Side-chain swaps in a minibinder against a plasmid stabilization protein

The binder covers a surface of the target where strands near the N-terminus meet two helices, and where aromatic and aliphatic side chains lie among lysines and other polar residues. The target is a plasmid stabilization system protein from the Patescibacteria group, and the binder is a helical minibinder of 69 residues.

Target sequence: MIIRSHRNFKKQFDKLTKSQKNKFKERSNIFLQDEFYPTLNNHALKGEYEGCRSINIGGDLRAIYKKSSEEILFIAIGSHSSLYG

Starting binder sequence: QLAEFYKEIRRRAEQGDAAGSGLALMAEQLIKDNPEKYEKVAEESEGASPKQQAKNLWDAAFDVIFGNQ

All structures and binding changes here are computed predictions, not laboratory observations.

At the start, binder helix 2 lies against the target's Met1, Ile2, Ile3 and Leu32. Helix 4 reaches from the target's first strand, across Phe9, Phe13, Phe24 and Phe74, to the helical face running from Lys25 to Leu32. Every swap is made in the binder. Each design is built on the best one so far, called the reference, and compared with it.

Design 1 is F62D+I65M. Binder Phe62 rests against the target's Phe13, Phe24 and Lys25. Ile65 touches the target's Ile3 and Arg4, and its backbone hydrogen-bonds to Ser5 and Lys10. Binding-wise, the variant is predicted to be severely impaired. It cannot be placed reliably on the target, so its new contacts are unknown. Burying a charged aspartate among phenylalanines is a plausible cost, though the methionine may contribute.

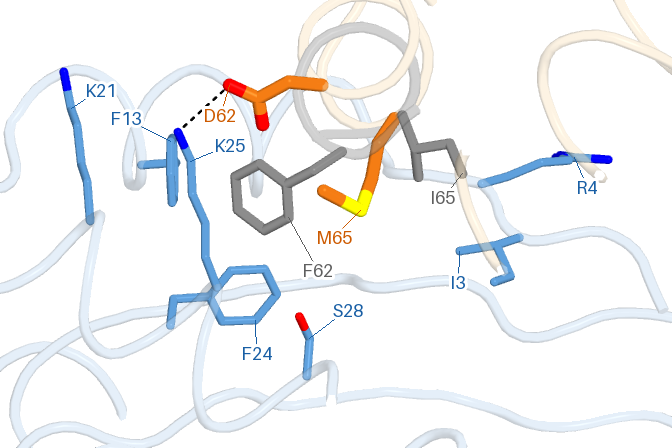
F62D+I65M near target Ile3, Arg4, Phe13, Phe24 and Lys25, with old side chains in gray, new ones in orange and target residues in blue. In every panel, a dashed line is a polar contact in that particular model; the text follows the consensus of the predictions, so the two can differ.

Design 2 is A18G+I65T+F66W. Binder Ala18 grazes target Gln33, Ile65 lies along the target's first strand, and Phe66 nestles among the target's Ile3, Ser5, Phe9, Phe24 and Phe74. This design is flagged as probably far looser than the reference, and no dependable binding mode emerges. Tryptophan may be too bulky for the pocket, while glycine and threonine both tend to weaken helices.

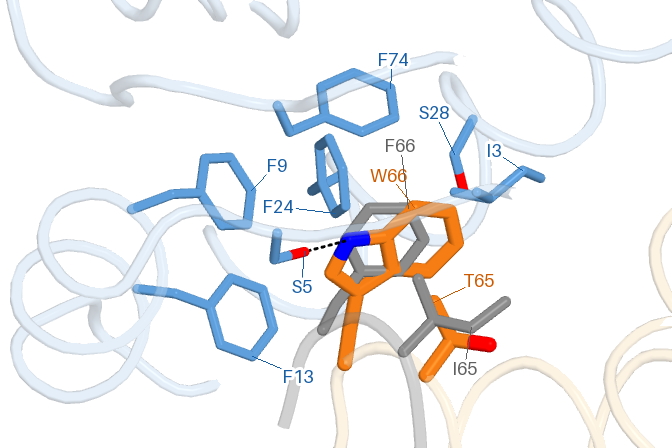
F66W and I65T with target Ile3, Ser5, Phe9, Phe24 and Phe74.

Design 3 is A19K+W58E+D59Y. Binder Ala19 brushes target Gln33, Trp58 covers the target's Ser28, Asn29 and Leu32, and Asp59 forms a salt bridge with target Lys25. In this mutant, predicted binding is greatly diminished, and the modelled complex is too uncertain to interpret. The swaps remove a broad aromatic surface and a charge pair together, and either loss could matter.

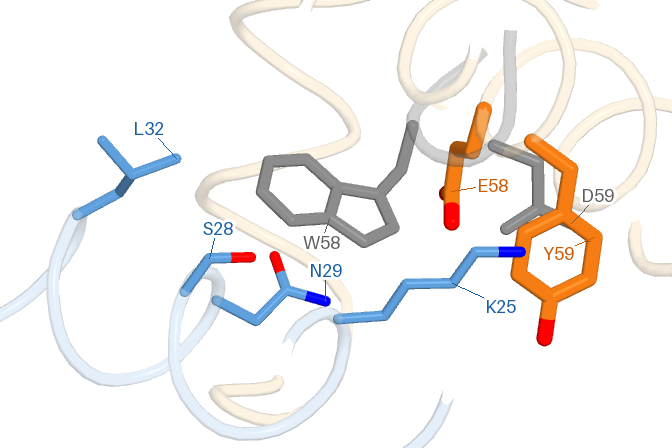
W58E and D59Y beside target Lys25, Ser28, Asn29 and Leu32.

Design 4 is A19H+V64Q. Binder Ala19 and Val64 make only glancing contact, with target Gln33 and Lys10 respectively. The variant's binding is computed to be impaired, and the starting sequence remains the reference. Its position on the target is uncertain, and the faint original contacts do not explain the loss.

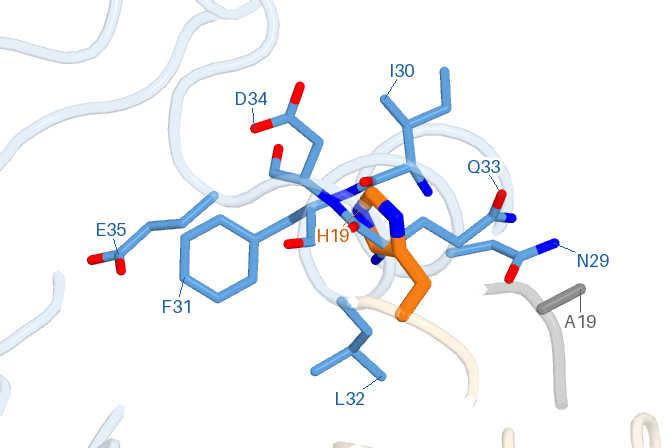
A19H laid onto the reference's pose, near target Leu32, Gln33 and Asp34.

Design 5 is G22A+K32R, both in helix 2. Binder Gly22 has no lasting contact with the target, and Lys32 only skims target Ile2. The prediction flags this pair as probably far tighter, and it becomes the reference. Ala22 now meets the target's Leu32 and Gln33, while Arg32 still only skims Ile2 and binder Gln29 loses its contact there. The added methyl group probably fills a small gap and steadies the helix, though its effect is not separated from the arginine's.

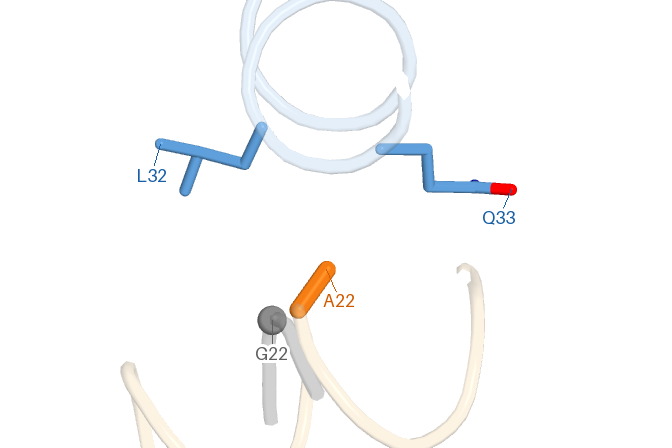
G22A opposite target Leu32 and Gln33.

Design 6 is Q29H+F62V. Binder Gln29 lies against target Ile3 and hydrogen-bonds to its backbone, and Phe62 contacts the target's Phe13, Phe24 and Lys25. Target binding is predicted to be enhanced in this mutant, so both swaps are carried forward. His29 keeps the backbone bond and also reaches target Ile2, while Val62 retains the phenylalanine's partners. Binder Trp58 gains hydrogen bonds to target Ser28 and the backbone of Lys25, although Asp59 loses its salt bridge and Ile65 leaves target Ile3. A smaller hydrophobic residue at 62 may let helix 4 settle differently, but the histidine could equally supply the gain.

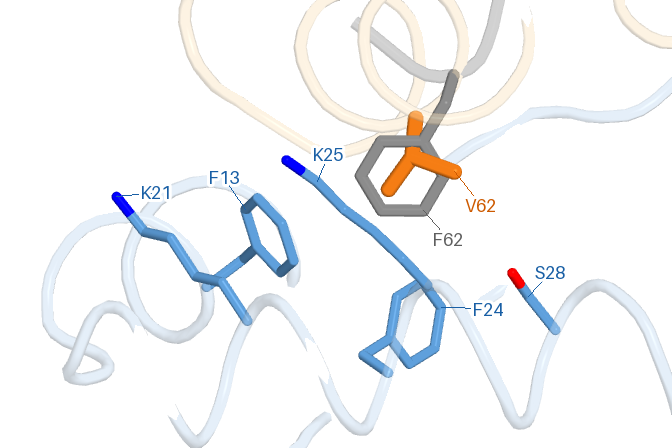
F62V among target Phe13, Phe24 and Lys25.

Design 7 is W58T+F66N. Binder Trp58 spans the target's Lys25, Ser28, Asn29 and Leu32, and Phe66 occupies the aromatic pocket, where it also touches target Phe13. For binding, the variant is expected to be badly impaired, and it has no trustworthy placement. Small polar side chains probably cannot replace the surface that these rings bury.

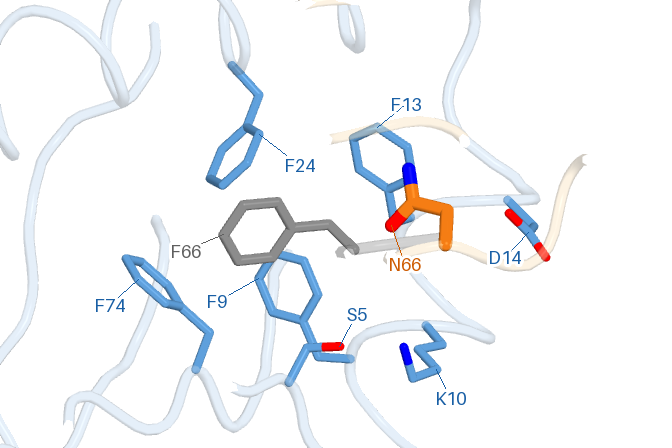
F66N laid onto the reference's pose, with target Phe9, Phe13, Phe24 and Phe74.

Design 8 is Y38F+G67S. Binder Tyr38, in helix 3, makes no consistent target contact. Gly67, in the loop after helix 4, hydrogen-bonds through its backbone to target Lys10. The computed verdict is probably much looser than the reference. Ser67 instead touches target Phe13 and hydrogen-bonds to Asp14. Contacts along helix 2 also shift, with some gained but binder Ala22 leaving target Leu32 and Leu25 leaving target Ile3. Either swap might alter how the binder sits, and the contacts do not settle which.

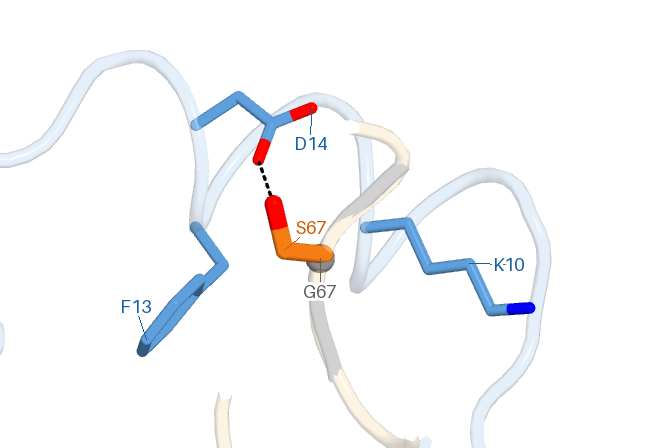
G67S near target Lys10, Phe13 and Asp14.

Design 9 is H29A+V62E+N68K. Binder His29 engages the target's Ile2 and Ile3, Val62 meets its Phe13, Phe24 and Lys25, and Asn68 touches its Lys10 and hydrogen-bonds to Asp14. The mutant's modelled binding is sharply diminished. Ala29 and Lys68 hardly reach the target, Glu62 keeps only target Phe13, and binder Trp58 loses its hydrogen bonds. As in design 1, an acid at 62 probably suits the hydrophobic patch poorly, but the lost bonds at 29 and 68 may matter too.

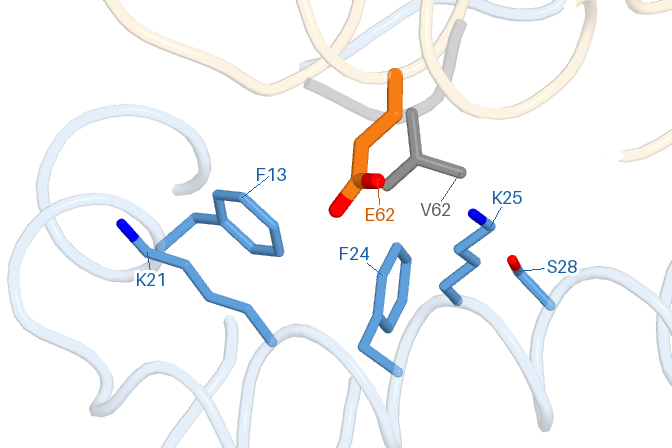
V62E with target Phe13, Phe24 and Lys25.

Design 10 is A18K+A19E. In helix 2, binder Ala18 touches target Gln33 and Ala19 only brushes it. Binding-wise, the variant is predicted to be essentially unchanged, and the reference stays. Both new side chains contact target Gln33, and binder Ile65 regains target Ile3, while Gly67 loses its bond to target Lys10. This edge of the interface seems to accept long charged residues, perhaps because their tips stay in water.

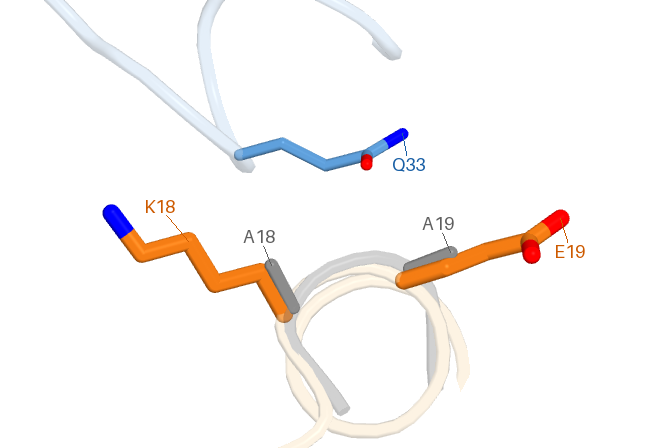
A18K+A19E beside target Gln33.

Design 11 is H29N+F66Y+G67A. Binder His29 bonds to the backbone of target Ile3, Phe66 fills the aromatic pocket, and the Gly67 backbone bonds to target Lys10. The calculation flags this combination as probably far looser, and yields no reliable complex. Tyrosine may bring a hydroxyl into a pocket with no good partner for it, though the shorter residue at 29 or a stiffer loop could also be responsible.

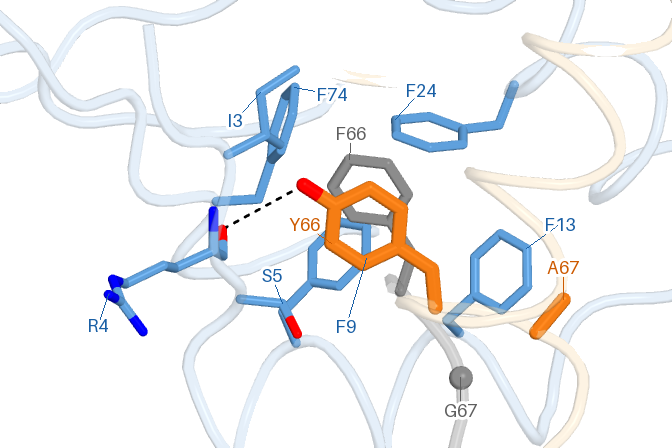
F66Y and G67A with target Ile3, Ser5, Phe9, Phe13, Phe24 and Phe74.

Design 12 is A19E+S21A+A24L, all in helix 2. Binder Ala19 grazes target Gln33, while Ser21 and Ala24 have no persistent target contact. Predicted binding is enhanced, and this mutant becomes the reference. Glu19 rests against target Gln33, Ala21 and Leu24 stay off the interface, and binder Ile65 loses its backbone bond to target Ser5. Since A19E brings no net gain alongside A18K in design 10, the other swaps may be helping, perhaps by stabilizing the helix or the binder's own packing.

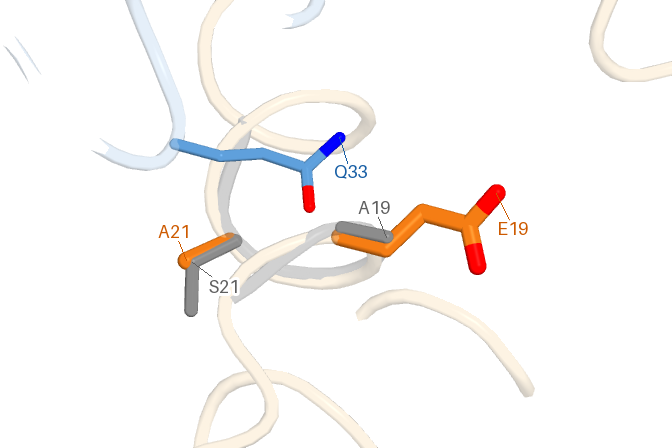
A19E and S21A with target Gln33.

Design 13 is H29F+G67N. Binder His29 lies against the target's Ile2 and Ile3 and bonds to the latter's backbone, while Gly67 bonds to target Lys10. The variant is computed to be strongly impaired in binding. Both new residues make only faint contact. Binder Arg32 also loses a bond to the target's Ile3 backbone that it has in the reference, and Val62 leaves target Phe13. Phenylalanine cannot hydrogen-bond to the strand as histidine does, which probably explains part of the loss.

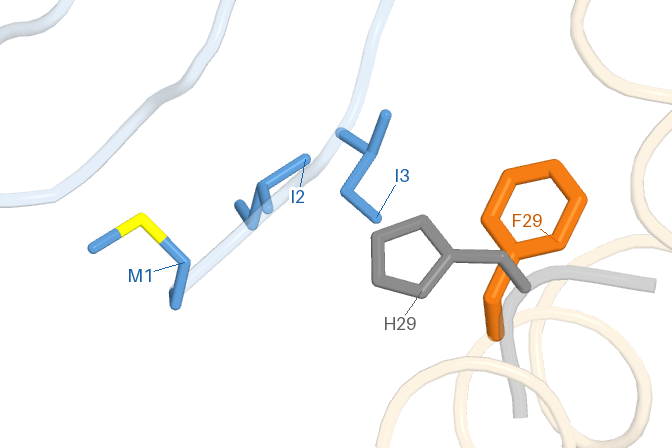
H29F beside target Met1, Ile2 and Ile3.

Design 14 is D59N+G67S. Binder Asp59 leans on target Lys25, and the Gly67 backbone bonds to target Lys10. In the prediction, this pair is probably indistinguishable from the reference, and it is not kept. Asn59 still touches target Lys25, and Ser67 again meets target Phe13 and bonds to Asp14, amid gains and losses elsewhere. Serine can evidently be tolerated here, which casts suspicion on Y38F in design 8, although the backgrounds differ.

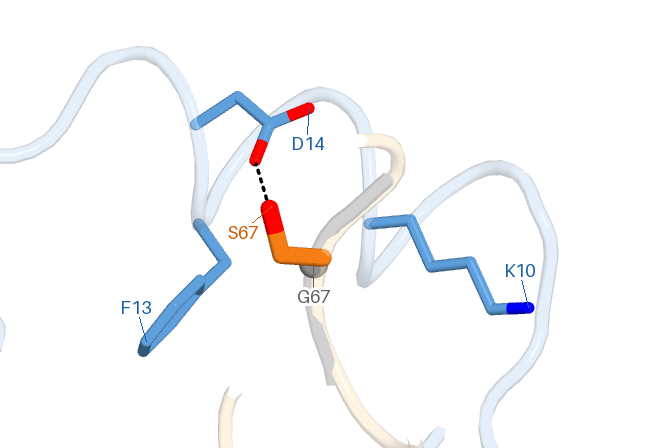
G67S with target Lys10, Phe13 and Asp14.

Design 15 is W58F+D59N. Binder Trp58 covers the target helix and hydrogen-bonds to its Ser28 and Lys25 backbone, while Asp59 touches that same lysine. The mutant's binding is expected to be diminished. Asn59 keeps its contact, and Phe58 still covers the target's Ser28, Asn29 and Leu32 but loses Lys25 and the hydrogen bonds. Because D59N is tolerated in design 14, the likelier cause is losing the larger ring and its NH group.

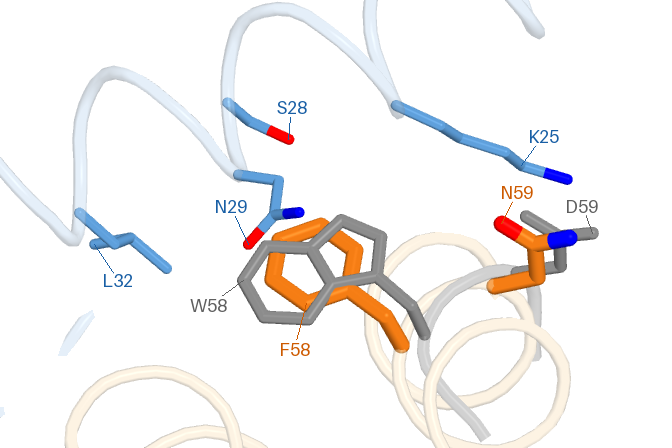
W58F+D59N against target Lys25, Ser28, Asn29 and Leu32.

Design 16 is E19V+I31G+F66A. Binder Glu19 contacts target Gln33, Ile31 has no regular target partner, and Phe66 sits in the aromatic pocket. Binding-wise, the variant is predicted to be heavily impaired, with no credible bound arrangement. Alanine would leave the pocket largely empty, and a glycine within helix 2 may also destabilize the fold.

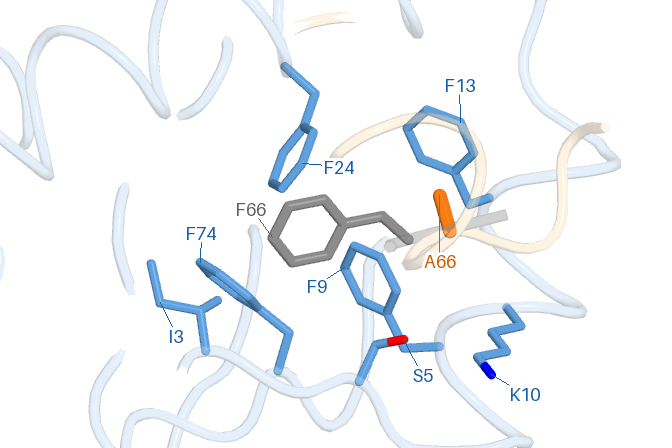
F66A among target Ile3, Phe9, Phe13, Phe24 and Phe74.

The best overall is design 12, which carries A19E+S21A+G22A+A24L+Q29H+K32R+F62V. It is predicted to bind far better than the starting sequence, and its interface is modelled with confidence.

Final binder sequence: QLAEFYKEIRRRAEQGDAEGAALLLMAEHLIRDNPEKYEKVAEESEGASPKQQAKNLWDAAVDVIFGNQ

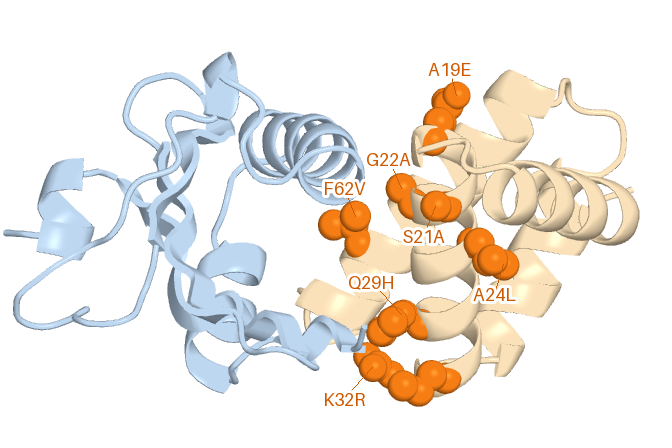
The whole final complex, with the target in pale blue, the binder in pale orange and side chains that differ from the start as orange spheres.

The predictions favor a binder that anchors helix 4 with Phe66 in the target's aromatic pocket, a compact hydrophobic residue such as valine at 62, and Trp58 both covering and hydrogen-bonding to the target helix around Ser28. On helix 2, they favor alanine at 22 against target Leu32, and a side chain at 29, such as histidine, that can bond to the backbone of target Ile3.

Polar contacts border this core in the final model, where binder Arg32 bonds to the target's Ile3 backbone, Asp63 pairs with target Lys25, and Gly67 and Asn68 bond to target Lys10 and Asp14 respectively. Binder positions 18 and 19 can accept charge, and helix-friendly residues at 21 and 24 may help indirectly. The predictions argue against acids at 62, replacing Trp58 or Phe66, giving up the hydrogen bond at 29, and adding glycines to helix 2, although each of these lessons comes from swaps made in combination.